# Fitting a nanobody to a nuclear transport factor 2 family protein

How does a binder cover exposed hydrophobic side chains without stranding the charged groups beside them? That is the problem posed by this site on a nuclear transport factor 2 family protein from a candidate division KSB1 bacterium.

Target sequence: MRRIILFAIIAFMPPSAGPAQMRGQAPSESSPQEQEVHDAFSRFADAYVKADTAVLTSLLADDYVHTNADGGVLDKTRWLAFAQTRHEDLQSGKARIDTYRNDDLRIRVYGNTAVVTGRNTTIGVRDGKAWKMNLRFTNVWVKREGRWQRVAFHDSNAAPQ

Starting nanobody: EVQLVESGGGLVQPGGSLTLSCAASGFTVSYFPMAWYRQAPGKKRELVAGILLNGNTNYMDSVKGRFTISRDNAKNSVYLQMNSLRAEDTAVYYCARFGGFFGLDELFVNSWGQGTLVTVSS

Folding the sequences together gives this model.
Amino acid sequence: MRRIILFAIIAFMPPSAGPAQMRGQAPSESSPQEQEVHDAFSRFADAYVKADTAVLTSLLADDYVHTNADGGVLDKTRWLAFAQTRHEDLQSGKARIDTYRNDDLRIRVYGNTAVVTGRNTTIGVRDGKAWKMNLRFTNVWVKREGRWQRVAFHDSNAAPQ
Amino acid sequence: EVQLVESGGGLVQPGGSLTLSCAASGFTVSYFPMAWYRQAPGKKRELVAGILLNGNTNYMDSVKGRFTISRDNAKNSVYLQMNSLRAEDTAVYYCARFGGFFGLDELFVNSWGQGTLVTVSS
């Protein structure tokens, strides 16, 4: 397996449990604002995997608050410092991400605010040793001046205890 | 340029004390989990003490109650106060910064210092 996987694939598919759950339109065409948030989320996920700090900087609000699963709380500057270490490790070949997949993705739009929830699976190799992480997350996006930016993120461990 | 510079090692008698310092440059220590590791001759490197972003600390069992890790954000430094030193504490001590992933697992260290030697000898 050598793919880095970005998305929960099934979340868009309405096979769905049979006919009663879906009404007419395909999920990918439901609302323009939902599609905009999905696109911003997808751009963020791709930039995260690639450690593209310029794109990450543009997608994070200046008032961003990030809460890690270990209870650490980071503002935008501190979070980007972590992203920079990831960039360095990928560039040097110390680390590689083999899978980055978001499952059970749910997007709810409330005017210019959106809440995105889901489950992330990340599989990688570091110094030749494989590792895996499973997290559930909630993140919040706000549209300002025609742009969606992430304002908050919170995750917790999703793995069985 | 990220650098971690350890100091404060030396020769000390059993029961004695030392303070190790790790001066950081090129990054802000309070932004990252930090730890001290040690490696005795012929042995694997092992976690001695760690400090997380929220300030919580972890210690290996054999040093608990004798060693204290602390962080001084104004000096951008991490310290290891070592009391009641024993012969088995003899090792090279390394400062470590964690970048990216959860925990104090050595696999996720992304910067090491050069080390400072502590010798406990009667």
């Amino acid at each position: 397996m050598r793919r880095i996987i970005l998305f929960a694939i099934i979340a868009f598919m309405p096979p769905s449990a049979g006919p009663a759950q879906m009404r007419g339109q395909a999920p990918s065409e439901s609302s323009p604002q939902e599609q905009e948030v999905h696109d911003a989320f997808s751009r963020f996920a791709d930039a995260y995997v690639k450690a593209d700090t310029a794109v990450l900087t543009s997608l994070l609000a200046d008032d961003y608050v990030h809460t890690n699963a270990d209870g650490g709380v980071l503002d935008k500057t501190r979070w980007l410092a972590f992203a920079q270490t990831r960039h360095e490790d990928l560039q040097s070949g110390k680390a590689r991400i083999d899978t980055y997949r978001n499952d059970d993705l749910r997007i709810r739009v409330y005017g210019n605010t959106a809440v995105v929830t889901g489950r992330n699976t990340t599989i990688g190799v570091r110094d030749g040793k494989a590792w895996k992480m499973n997290l559930r997350f909630t993140n919040v996006w706000v549209k300002r001046e025609g742009r969606w930016q992430r304002v908050a993120f919170h995750d917790s461990n999703a793995a069985p205890q | 340029e990220v650098q971690l510079v350890e100091s404060g090692g030396g020769l000390v008698q059993p029961g004695g004390s030392l303070t190790l310092s790790c001066a950081a440059s090129g990054f802000t220590v309070s932004y990252f989990p930090m730890a001290w590791y040690r490696q005795a001759p012929g042995k694997k490197r092992e976690l001695v003490a760690g400090i997380l972003l929220n300030g919580n600390t972890n210690y290996m069992d054999s040093v608990k109650g004798r060693f204290t890790i602390s962080r001084d954000n104004a000096k951008n430094s991490v310290y290891l106060q070592m009391n009641s030193l024993r012969a088995e504490d003899t090792a090279v001590y390394y400062c470590a910064r964690f970048g990216g992933f959860f925990g104090l697992d050595e696999l996720f260290v992304n910067s090491w210092g050069q080390g400072t030697l502590v010798t406990v000898s009667s």

Every structure and binding effect here is a computed estimate, presumably reasonable but never measured. Numbering is sequential along each chain and follows no antibody scheme.

Initially, the binder's Tyr31, Phe32 and Pro33 in CDR1 and Leu53 in CDR2 gather around the target helix carrying Phe82, while CDR3 reaches target Arg126 and Trp131. Each variant mutates the binder and is compared with the parent, the best design so far.

## Phenylalanine 32 to valine, valine 109 to tyrosine

Predicted affinity falls sharply. In the parent, Phe32 rests on target Ala81, Phe82 and Thr85, and the Val109 backbone hydrogen-bonds to target Arg126. The variant cannot be placed reliably. Valine may be too short to replace the ring, though either mutation could be responsible.

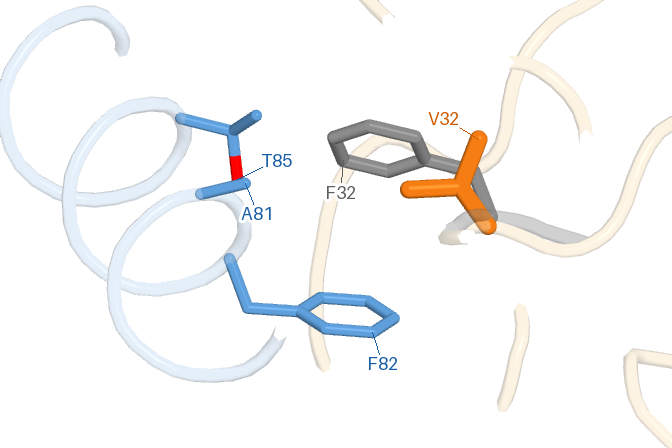
Phenylalanine 32 to valine, overlaid on the parent's pose by target Ala81, Phe82 and Thr85, with the old side chain gray, the new orange and target residues blue. The close-ups each come from a single predicted structure, whose polar contacts are dashed; the text goes by what most predictions agree on, which may be fewer bonds.

## Leucine 53 to alanine, valine 109 to alanine

This pair is expected to hurt badly. Leu53 lies against target Leu74 and Phe82 in the parent, and trimming it plausibly uncovers that hydrophobic patch. No dependable binding mode emerges to confirm this.

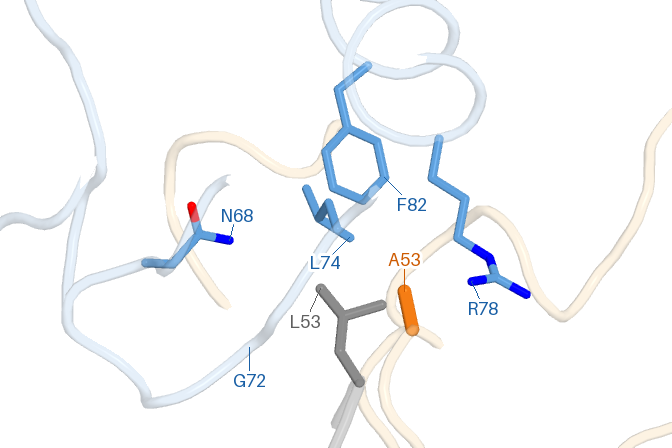
Leucine 53 to alanine, near target Leu74, Arg78 and Phe82.

## Asparagine 54 to aspartate, leucine 107 to alanine

The predicted effect is strongly negative, and the complex becomes uncertain. Asn54 grazes target Asp70, so an acid there might be repelled. Alanine also lacks the reach that brings Leu107 against target Arg126, Lys129 and Trp131.

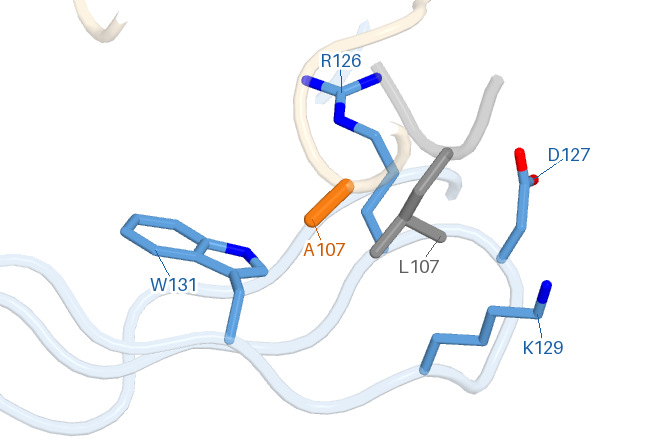
Leucine 107 to alanine, near target Arg126, Lys129 and Trp131.

## Leucine 107 to tyrosine, asparagine 110 to serine

By the score, this variant is far inferior. The parent's Leu107 nestles against target Arg126, while Asn110 only brushes target Thr85, Asp89 and their neighbors. With no trustworthy structure for the variant, the cause stays open.

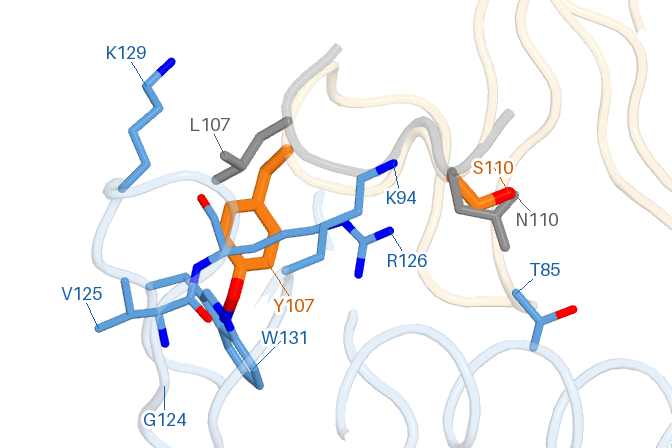
Leucine 107 to tyrosine and asparagine 110 to serine, near target Thr85, Arg126 and Trp131.

## Glycine 99 to alanine, phenylalanine 108 to tryptophan

Predicted affinity rises, and this variant becomes the parent. Trp108 keeps the contacts with target Arg126 and Trp131, where its broader ring may suit both a cation and another aromatic. Ala99, like the glycine, makes only light contact. Binder Arg97 also gains a salt bridge to target Glu88. Neither mutation can be credited alone.

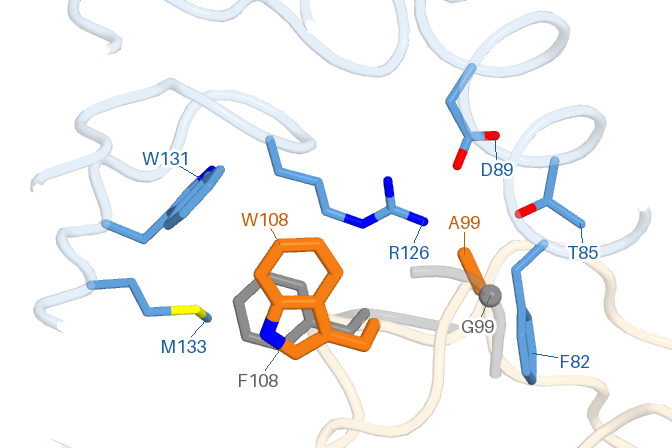
Glycine 99 to alanine and phenylalanine 108 to tryptophan, near target Thr85, Arg126 and Trp131.

## Glycine 103 to asparagine, asparagine 110 to glutamate

A large negative effect is predicted, with no reliable placement. Gly103 has no lasting target contact, but this parent's Asn110 meets target Thr85 and hydrogen-bonds to target Asp89. Glutamate would probably set one acid against another.

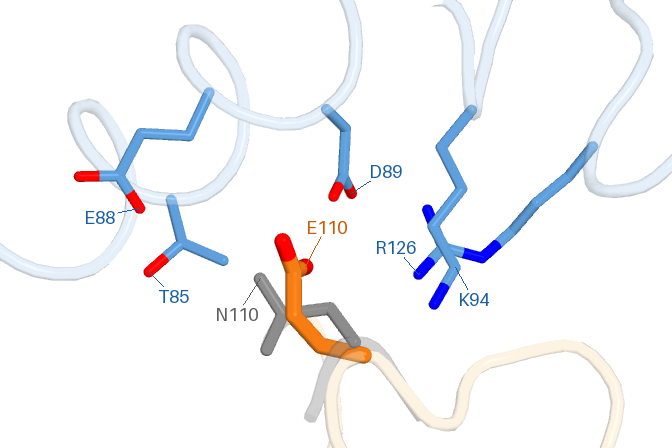
Asparagine 110 to glutamate, near target Thr85, Glu88 and Asp89.

## Glycine 100 to leucine, phenylalanine 101 to proline

This variant is far superior by the score, and both mutations carry forward. Pro101 retains the phenylalanine's packing against target Leu74 and Phe82, though not Asn68. Leu100 merely skims target Phe82, and binder Asn110 loses its hydrogen bond. The contacts do not explain the gain. Replacing glycine and adding proline may instead stiffen CDR3 in a useful shape.

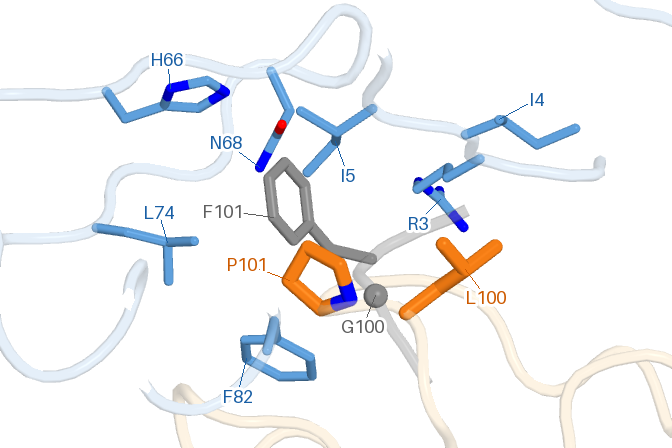
Glycine 100 to leucine and phenylalanine 101 to proline, near target Asn68, Leu74 and Phe82.

## Alanine 99 to asparagine, tryptophan 108 to glutamine

Predicted affinity drops steeply. Asn99 and Asn110 both gain hydrogen bonds to target Asp89, but Gln108 gives up the packing against target Arg126 and Trp131. The polar gains apparently cannot repay the missing ring.

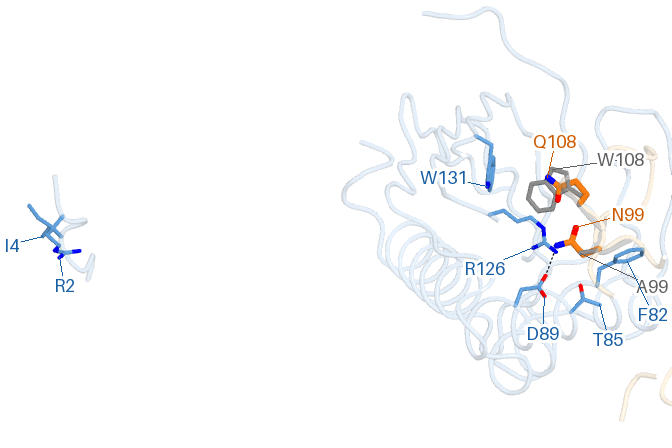
Alanine 99 to asparagine and tryptophan 108 to glutamine, near target Asp89, Arg126 and Trp131.

## Alanine 99 to glutamate, leucine 107 to serine

Together these are expected to hurt greatly, and the binding geometry is unresolved. Ala99 sits close to target Asp89, which could repel glutamate, while serine lacks leucine's hydrocarbon surface for target Arg126 and Lys129.

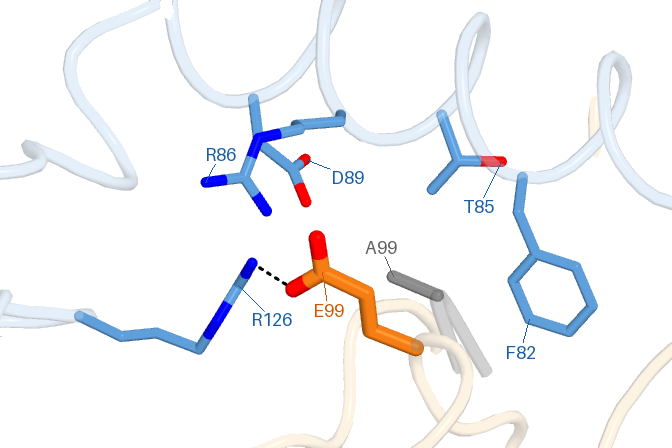
Alanine 99 to glutamate, near target Thr85, Asp89 and Arg126.

## Proline 101 to phenylalanine, leucine 107 to alanine

The score rates this variant much inferior. Phe101 touches more of the target than proline does, adding His66, Asn68 and Gly72. Ala107 keeps its backbone hydrogen bond but loses its packing, and the Val109 backbone switches from target Arg126 to Lys94. Wider contact at one position need not improve the whole interface.

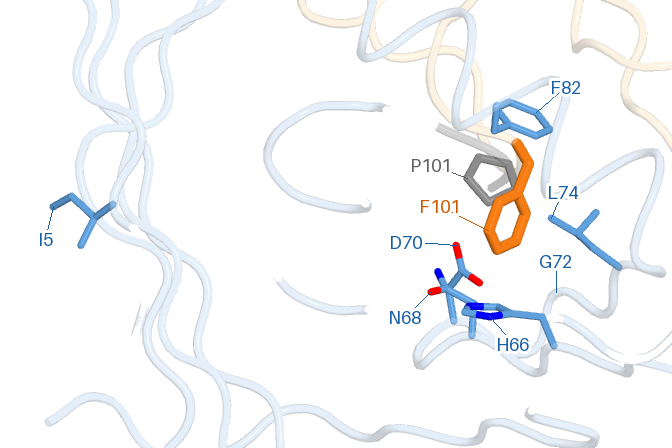
Proline 101 to phenylalanine, near target His66, Asn68, Leu74 and Phe82.

## Tyrosine 31 to alanine, leucine 107 to isoleucine

Here predicted affinity falls a long way. Ile107 preserves leucine's contacts, whereas Ala31 loses the tyrosine's fit against target Thr77 and Arg78, and the salt bridge from binder Arg97 disappears. The missing ring seems the likelier cause.

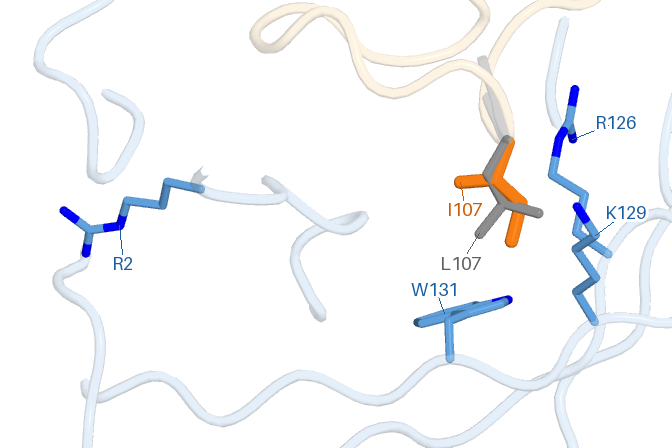
Leucine 107 to isoleucine, near target Arg126, Lys129 and Trp131.

## Alanine 99 to tyrosine, glycine 103 to glutamate

The predicted effect is heavily negative. Tyr99 adds packing and a hydrogen bond to target Arg86, and Glu103 grazes the target's N-terminus. However, binder Phe32 loses contact with target Thr85, suggesting that the bulky newcomer competes for space.

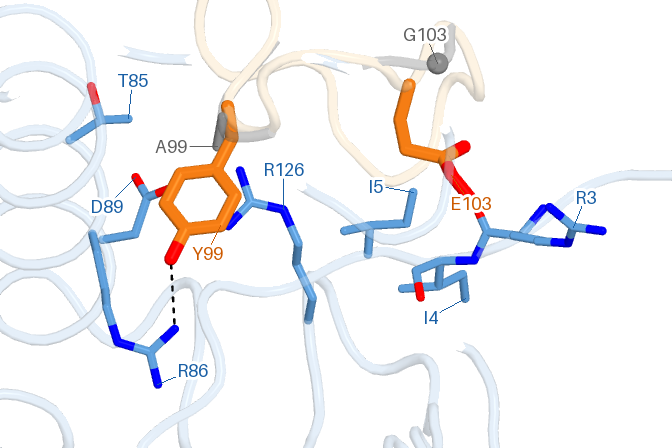
Alanine 99 to tyrosine and glycine 103 to glutamate, near target Arg3, Thr85 and Arg86.

## Arginine 97 to serine, aspartate 105 to glutamine

These mutations are expected to hurt severely. Ser97 loses the salt bridge to target Glu88, while position 105 has no stable contact before or after. The binder shifts, and Phe32 and Leu107 each lose some packing, so the bridge may help set its orientation.

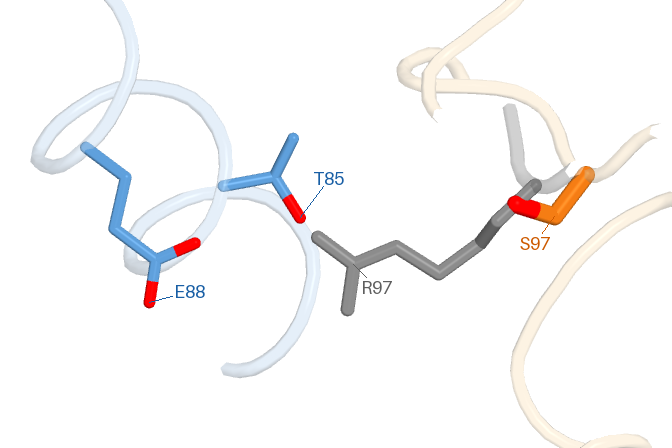
Arginine 97 to serine, near target Thr85 and Glu88.

## Proline 33 to glutamate, leucine 107 to aspartate

Predicted affinity falls. Glu33 abandons proline's contact with target Phe82. Asp107 keeps the backbone hydrogen bond and trades packing for a salt bridge to target Lys129, which may cushion the loss.

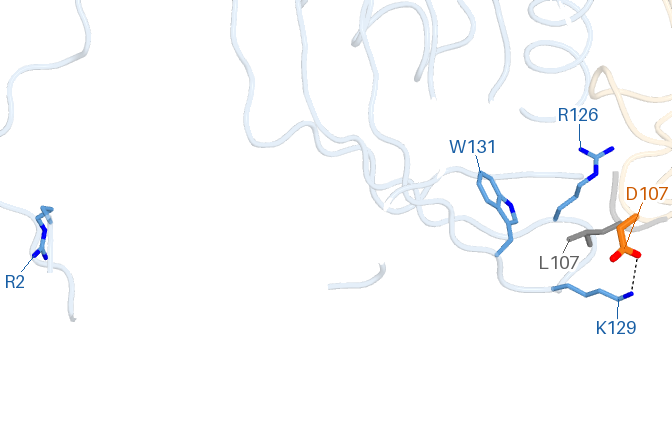
Leucine 107 to aspartate, near target Arg126 and Lys129.

## Tyrosine 31 to methionine, aspartate 105 to isoleucine

The variant is markedly inferior by the score and yields no convincing complex. Flexible methionine may poorly replace a flat ring against target Thr77 and Arg78. Asp105 has no steady target partner, but could influence loop shape.

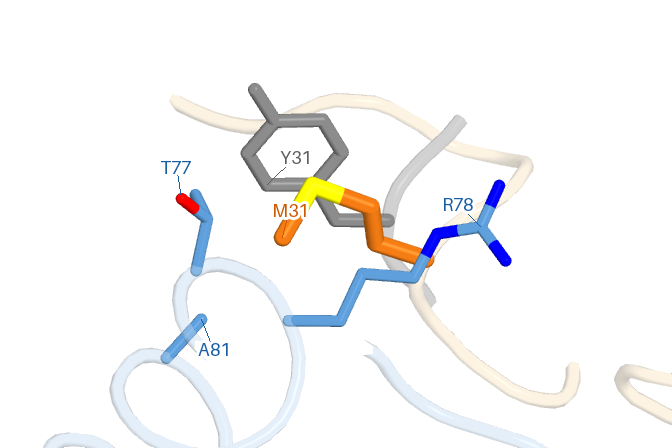
Tyrosine 31 to methionine, near target Thr77, Arg78 and Ala81.

## Phenylalanine 32 to tyrosine, proline 101 to leucine

Predicted affinity plunges, leaving the binder's position in doubt. Both original residues lean on target Phe82. A hydroxyl may be costly to bury there, and leucine would release proline's backbone constraint.

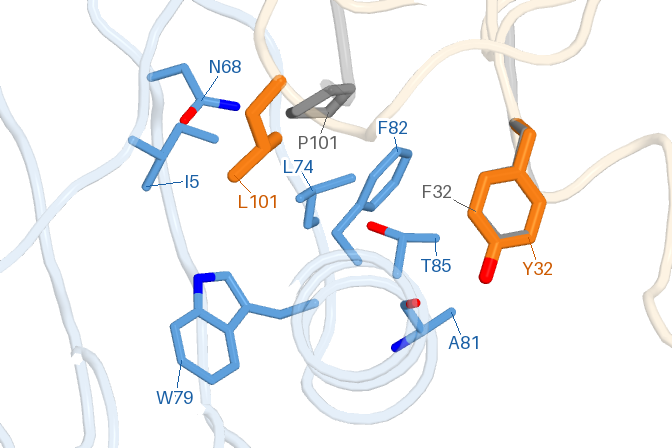
Phenylalanine 32 to tyrosine and proline 101 to leucine, overlaid on the parent's pose by target Leu74, Phe82 and Thr85.

## Leucine 100 to tryptophan, leucine 107 to aspartate

The predicted effect is roughly neutral, so the parent stays. Trp100 makes only glancing contact, and Asp107 again pairs with target Lys129. Binder Tyr31 and Phe102 gain contacts while Leu53, Trp108 and Val109 lose some, perhaps balancing out. Aspartate is tolerated here, which suggests Glu33 caused the earlier decline.

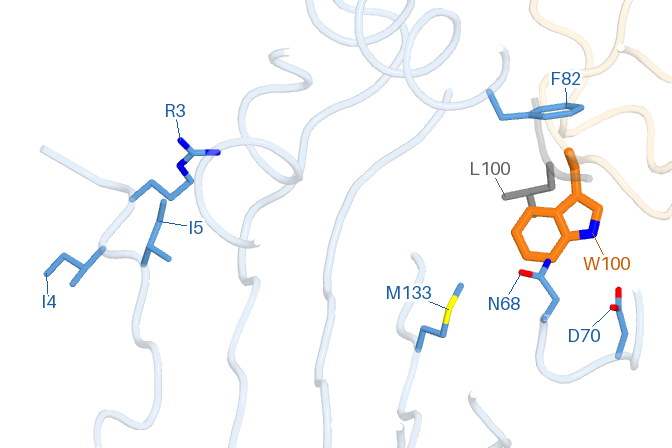
Leucine 100 to tryptophan, near target Asn68, Asp70 and Phe82.

## Proline 33 to methionine, leucine 107 to tyrosine

This combination is expected to hurt a great deal. Tyr107 adds contact with target Trp131 and hydrogen bonds to the target backbone, yet Met33 loses target Phe82. Removing the proline plausibly outweighs those gains, although tyrosine may carry its own cost.

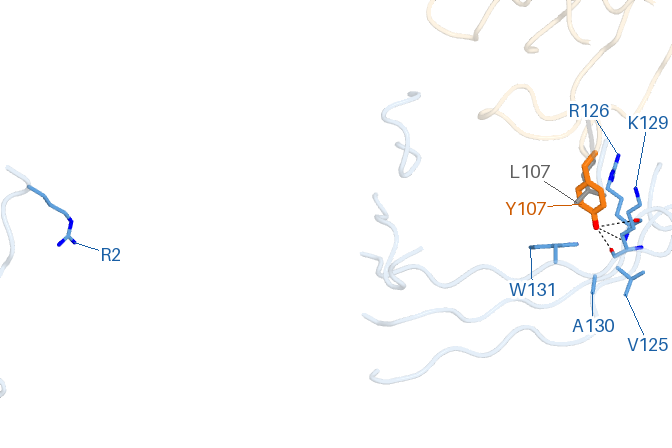
Leucine 107 to tyrosine, near target Arg126, Lys129 and Trp131.

## The resulting design and what the target favors

The best design combines glycine 99 to alanine, glycine 100 to leucine, phenylalanine 101 to proline and phenylalanine 108 to tryptophan. Its predicted affinity is far above that of the start, and its interface is modelled with confidence.

Final sequence: EVQLVESGGGLVQPGGSLTLSCAASGFTVSYFPMAWYRQAPGKKRELVAGILLNGNTNYMDSVKGRFTISRDNAKNSVYLQMNSLRAEDTAVYYCARFALPFGLDELWVNSWGQGTLVTVSS

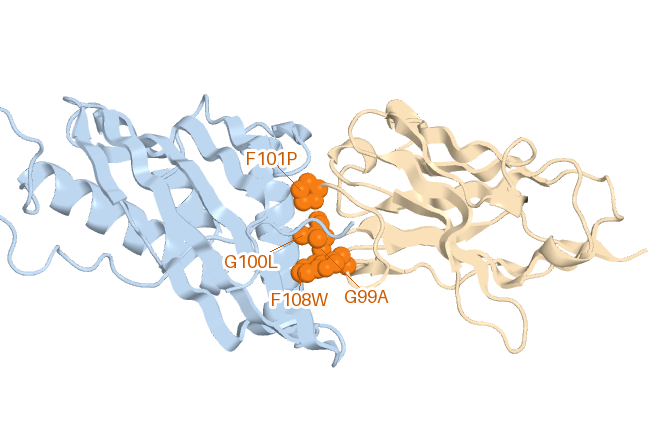
The final complex, with the target pale blue, the binder pale orange and the mutated side chains as orange spheres.

Because the mutations come in pairs, preferences at single positions remain inferences. The predictions favor rings against the target helix: binder Tyr31 on target Thr77 and Arg78, and binder Phe32, Pro33 and Pro101, helped by Leu53, around target Phe82. Binder Phe102 covers target Asn68, Asp70 and Gly72, while Leu100 and Pro101 may steady the loop.

At target Arg126, they favor a large aromatic at binder position 108 and backbone hydrogen bonds from 107 and 109. Leucine suits 107, with aspartate a possible alternative. They also favor a small residue at 99 and an arginine at 97 to pair with target Glu88.

The predictions disfavor replacing the CDR1 rings, shrinking 53 or 107 to alanine, and placing acids near target Asp70 or Asp89. They repeatedly penalize variants that gain hydrogen bonds while giving up established packing.